An arginine on one strand of the target, a toxin from Actinomycetes, meets both an aspartate and a tyrosine of the starting nanobody. The site around it mixes other charged side chains with valines, a leucine and a serine-bearing turn.

Target sequence: MEVKDSALKHGVRPEDIRHALVNVIIVHFFDDYRMVVGPARDGSLLEVAVNRSSEVIHAMPVRPKFLRRK

Starting nanobody: EVQLVESGGGLVRAGGSLRLSCAASLRFLSGVTWDFGWFRQDPGKEREFVAAIYWDDGGTSYPDSVKGRFTISKDNARNAVYLQMNNLKPEDTAVYYCAVGKVAVRDARVYNYWGQGTQVTVSS

Computed backbone of the complex, before any changes:
């Protein structure tokens, strides 16, 4: 199990999370986690957070603030 | 495959040590940043996460089953990643794979490239 329950609460399916993680286009670094942006299987962009234990802790449709590369 | 090559596997007695190496293709040096992971697999089972190292700060991640015994490290000059395995146990016997992905997670299915694997056998 690599996906925490908190990551599933916005209705994003694990298969779409995996698709986004394979096809990451943007990475944002924070002290305790990384937020990445990548496409779901239908091409819509997701934001996905990964903690320092390499676990997925959050996934939802991307918010505009994460579309900037900085 | 041509992009990732593992080496350093072999037969070792319980309590012993091995150091695995993973050499990445020179083409990966330019324009792309990658996290590295080590996975292992017993026949008939899924690949199990063993270690990750992050490209940005060199941070590392381990499951409890190997924490304190295994250490992942990298050599940016050689574009290589290593897995130091100490205090080896018979249950560490497996084929060990090096993998790269844009972001390291514990799920093997998100990694973009894999090596062919190196066998580690720990005898009692």

Every interface here is generated by a model, and every effect on binding is predicted from those structures, not measured. Residues are numbered sequentially along each chain, not by an antibody scheme. Each mutant is made from, and compared with, the best design so far, called the incumbent.

The first mutant changes binder Asp35 to Trp in CDR1, where the aspartate forms a salt bridge with target Arg34. The modelled interaction gets much weaker. No reliable binding arrangement emerges, perhaps because the large indole cannot fit where the short acid sits.

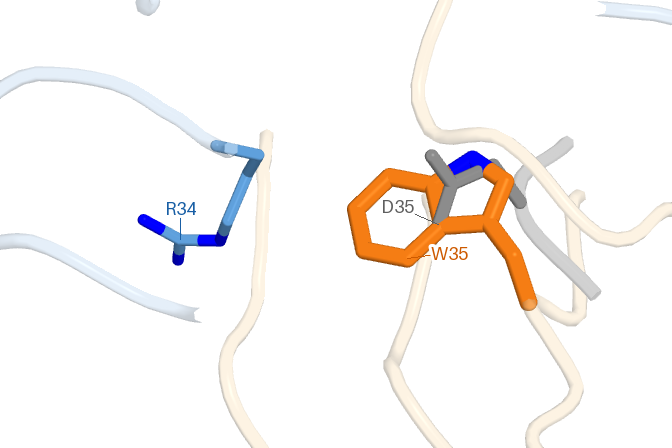
Binder Asp35 to Trp beside target Arg34, with the old side chain gray, the new one orange and target residues blue. Dashes in these pictures mark polar contacts in a single prediction; a bond that most other predictions lack is treated as absent in the text.

In CDR2, binder Asp57 to Tyr replaces an acid paired with target Arg52. Predicted affinity falls sharply. The tyrosine only grazes target Arg34 and Arg52, and binder Tyr54 and Ser61 each lose a hydrogen bond. The charge pair probably helps position the whole loop.

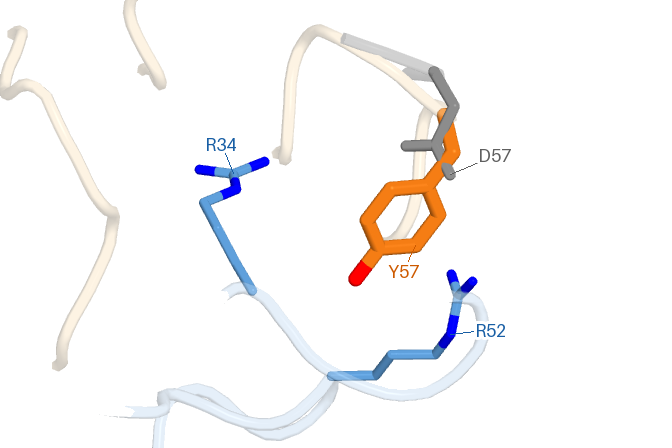
Binder Asp57 to Tyr, with target Arg34 and Arg52.

Binder Arg109 to Ile alters a CDR3 residue that lies against target Arg18 despite their shared positive charge. The mutation is computed to be strongly unfavorable. The nanobody can no longer be placed with confidence, suggesting that a long, flexible side chain is worth more here than relief from repulsion.

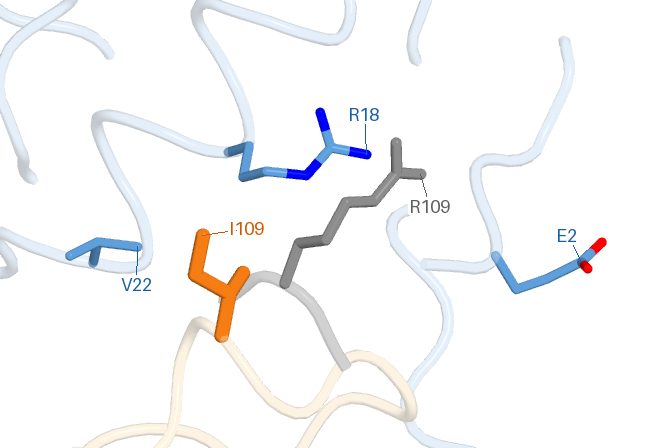
Binder Arg109 to Ile, with target Glu2, Arg18 and Val22.

Nearby, binder Asp107 to Met changes the residue that salt-bridges target Arg18. Predicted affinity rises, and this mutant becomes the incumbent. Methionine rests against target Glu2 and Arg18, while binder Asp56 gains a salt bridge to target Arg34 and binder Lys102 and Arg109 gain hydrogen bonds. A flexible, neutral chain may suit a spot flanked by opposite charges.

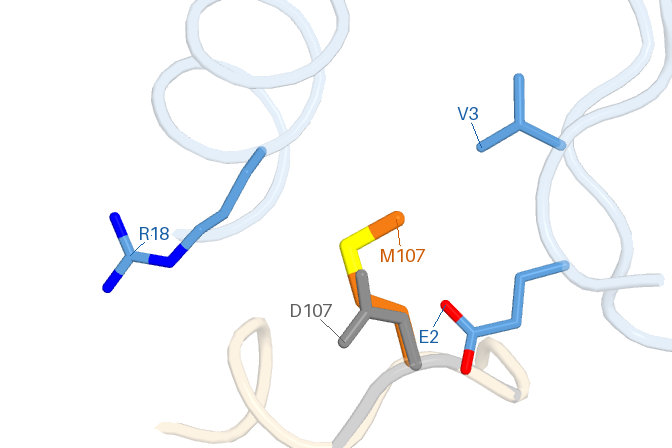
Binder Asp107 to Met, with target Glu2, Val3 and Arg18.

Binder Tyr54 to Phe removes a hydroxyl from CDR2. The tyrosine lies against target Arg34 and Arg52 and hydrogen-bonds to target Asn51, Arg52 and Ser54. The modelled interaction gets much stronger, so Phe54 is carried forward. The ring keeps both arginine contacts, although the hydrogen bonds and the salt bridge from binder Asp35 disappear. Possibly those bonds do not repay the cost of taking the hydroxyl out of water.

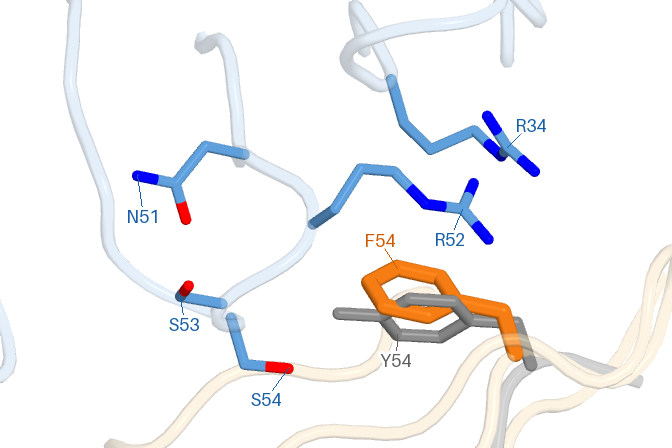
Binder Tyr54 to Phe, with target Arg34 and Asn51 through Ser54.

The next mutant combines binder Asp56 to Tyr with Arg106 to Asn. The aspartate touches target Phe29 and pairs with Arg34; the arginine contacts target Glu2, Ser54 and Glu55 and bonds to the Ser53 backbone. Together they are computed to be unfavorable. Tyrosine retains only the Phe29 contact, and asparagine only its packing and backbone bond with Ser54. Either loss could be responsible.

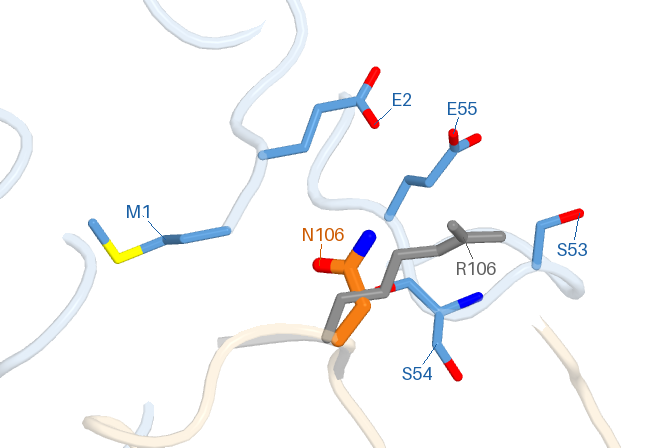
Binder Arg106 to Asn, with target Glu2, Ser53, Ser54 and Glu55.

Binder Phe54 to Arg comes with Asn112 to Asp. The ring sits against target Arg34 and Arg52, and the asparagine bonds to the backbone of target Val22. Predicted affinity falls steeply. The new arginine reaches the backbone of target Asn51 but brings positive charge close to Arg34, while the aspartate finds no lasting partner. Repulsion and the missing hydrogen-bond donor may both contribute.

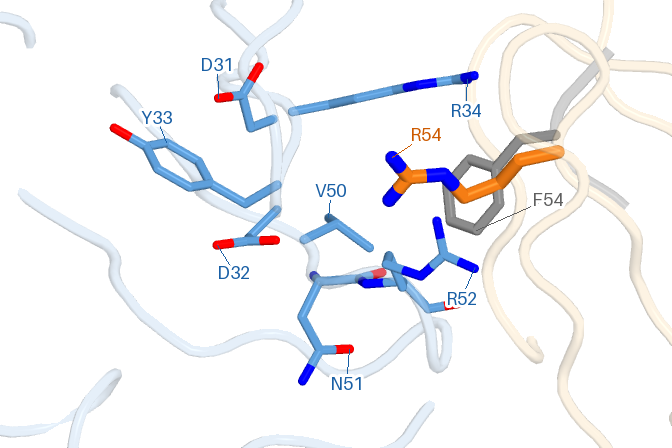
Binder Phe54 to Arg, with target residues including Arg34, Asn51 and Arg52.

Binder Thr60 to Phe enlarges a CDR2 residue that just brushes target Arg52. The modelled interaction weakens. The ring engages that arginine no more closely, and binder Arg106 loses touch with target Glu55. The local contacts offer no clear explanation.

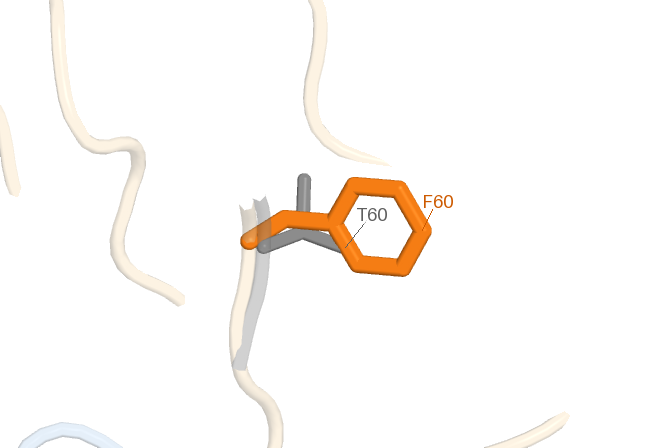
Binder Thr60 to Phe, with no target residue near enough to draw.

Binder Phe54 to Leu and Arg109 to Lys change, respectively, the ring against target Arg34 and Arg52 and the side chain against target Arg18. This pair is computed to be highly unfavorable. Lysine still meets Arg18, but leucine reaches only Arg34. A flat ring may span the two target arginines better, though the lysine could share the blame.

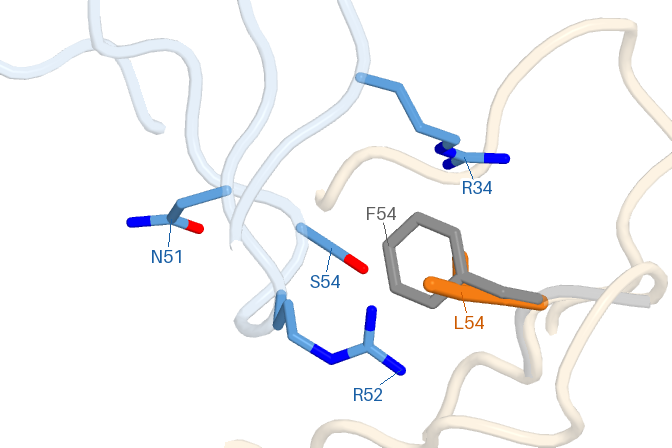
Binder Phe54 to Leu, with target Arg34, Asn51, Arg52 and Ser54.

In CDR3, binder Ala104 to Pro alters a residue whose backbone hydrogen-bonds to target Ser54. Predicted affinity is essentially unchanged, and the incumbent keeps alanine. The bond survives with proline, and contacts gained and lost elsewhere appear to cancel.

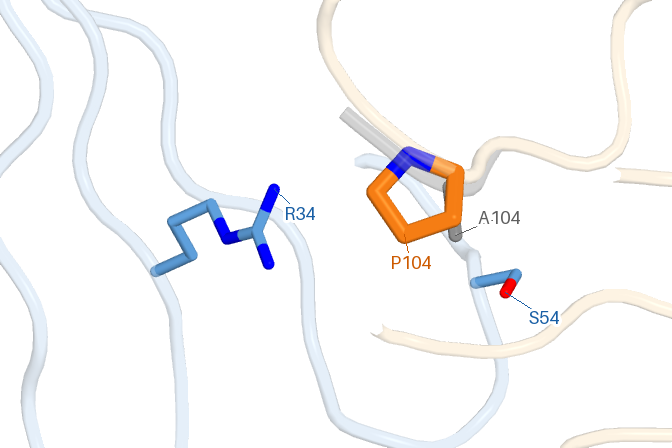
Binder Ala104 to Pro, with target Arg34 and Ser54.

Binder Asp56 to Trp, made alone, replaces the acid that touches target Phe29 and pairs with Arg34. The result is a weaker modelled interaction. Tryptophan keeps the Phe29 contact but cannot form the salt bridge. As the earlier tyrosine also suggests, aromatic surface seems a poor substitute for charge here.

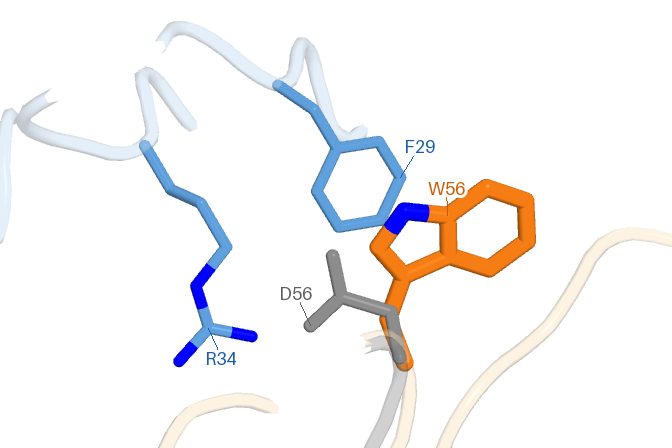
Binder Asp56 to Trp, with target Phe29 and Arg34.

Binder Val105 to Phe is joined by Arg106 to Trp. The valine rests on target Val50, and the arginine contacts target Glu2 and Ser53 through Glu55. Predicted affinity falls a long way. The model finds no dependable pose, so new contacts are unknown; two adjacent large rings may overcrowd this stretch.

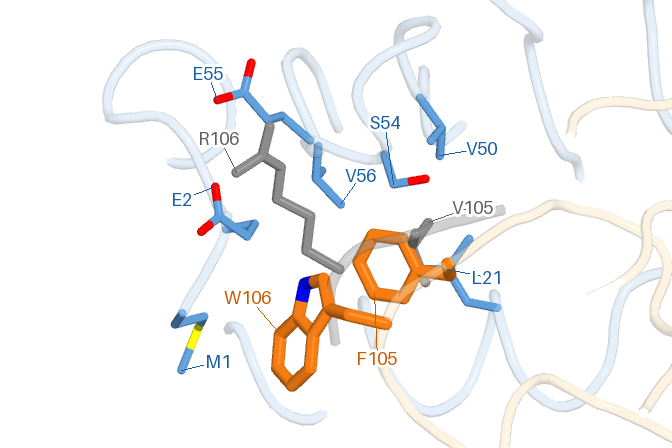
Binder Val105 to Phe and Arg106 to Trp, with target residues including Glu2, Leu21, Val50 and Ser54.

Binder Ala104 to Tyr returns to the small residue whose backbone bonds to target Ser54. The change is computed to be very unfavorable, and the geometry of the complex becomes uncertain. Since proline is tolerated, the likely limit is room for the side chain.

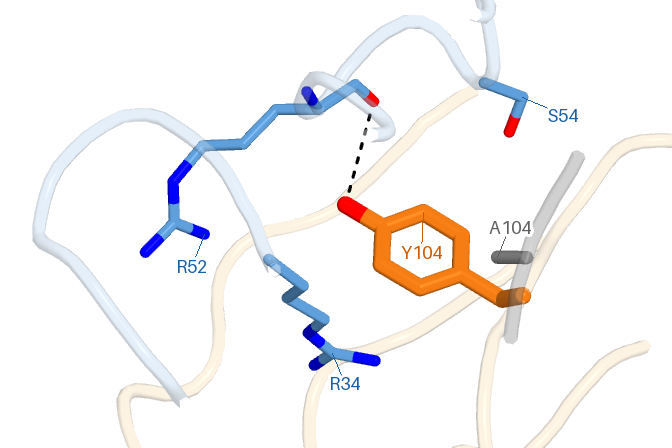
Binder Ala104 to Tyr, with target Arg34, Arg52 and Ser54.

Binder Ser61 to Thr adds a methyl group to a CDR2 residue that touches target Ser53 and hydrogen-bonds to Ser54. The modelled interaction gets weaker. Threonine stays against Ser53 but loses the bond, perhaps because branching turns its hydroxyl away.

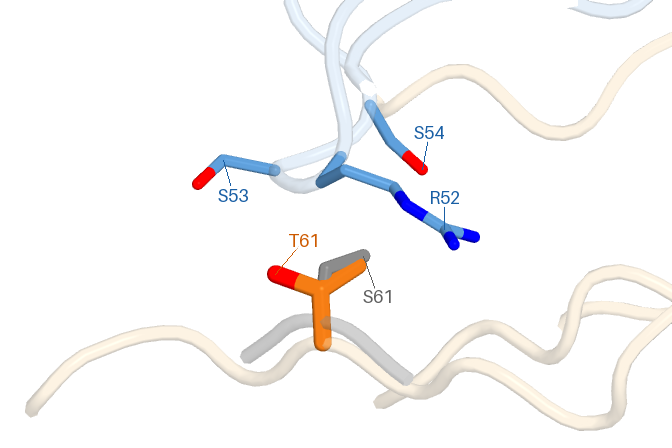
Binder Ser61 to Thr, with target Arg52, Ser53 and Ser54.

Binder Lys102 to Arg is paired with Val105 to Thr. The lysine lies against target Val24 and bonds to its backbone, while the valine touches target Val50. Predicted affinity rises, and both mutations enter the incumbent. The new residues preserve those contacts, while binder Val103 now reaches target Arg34 and binder Val110 reaches target Val22. CDR3 may be settling more snugly, but neither mutation can be credited alone.

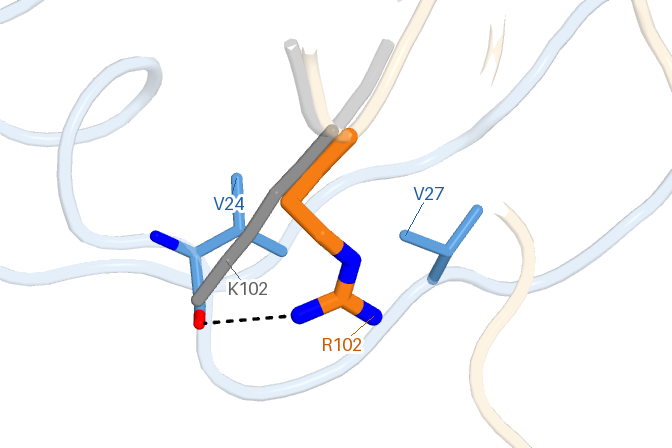
Binder Lys102 to Arg, with target Val24 and Val27.

Binder Gly59 to Leu adds a side chain where CDR2 skims target Arg52. The modelled interaction stays about the same, so glycine remains. Leucine does lie against the arginine, but that gain may be offset by the loss of glycine's backbone freedom.

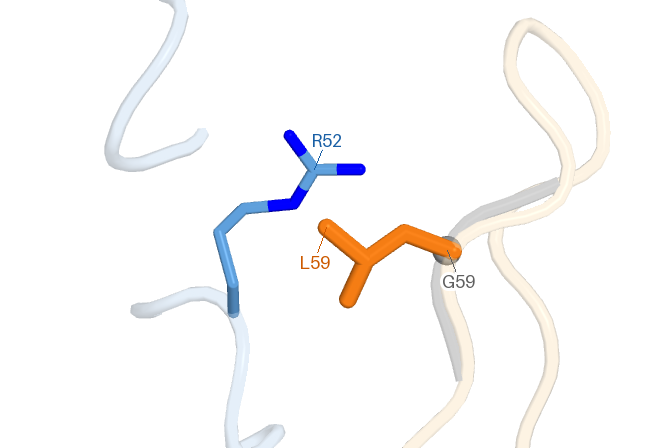
Binder Gly59 to Leu, with target Arg52.

The best design carries Tyr54 to Phe, Lys102 to Arg, Val105 to Thr and Asp107 to Met. Its interface is modelled with confidence, and its predicted affinity is far above that of the starting nanobody.

Final nanobody: EVQLVESGGGLVRAGGSLRLSCAASLRFLSGVTWDFGWFRQDPGKEREFVAAIFWDDGGTSYPDSVKGRFTISKDNARNAVYLQMNNLKPEDTAVYYCAVGRVATRMARVYNYWGQGTQVTVSS

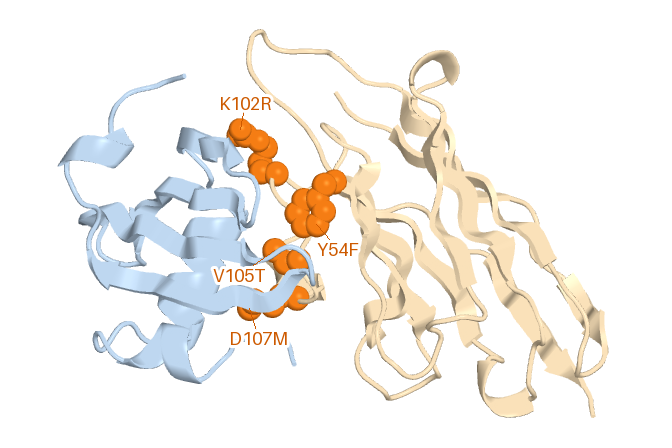
The final complex, with the target pale blue, the binder pale orange and the side chains that differ from the start as orange spheres.

Against this target, the predictions favor a CDR2 that surrounds target Arg34 and Arg52 with a phenyl ring at binder position 54 and acids at 56 and 57. A serine at binder position 61 supplies a hydrogen bond to target Ser54.

In CDR3, they favor compact residues at 103 to 105, facing target Val36, Val50 and Ser54, then an arginine at 106 along target Ser53 to Glu55. Binder Met107 offers flexible, neutral packing against target Glu2 and Arg18, and binder Arg109 pairs with target Glu15 in the final model. Binder Arg102 and Asn112 bond to the target backbone, while binder Val110 covers target Leu21 and Val22.

The predictions argue against bulky aromatics at binder positions 35, 56, 57, 60 and 104, or at 105 and 106 together, and against isoleucine at 109 or threonine at 61. Their gains come from modest changes in size, sometimes at the expense of a salt bridge or hydrogen bond.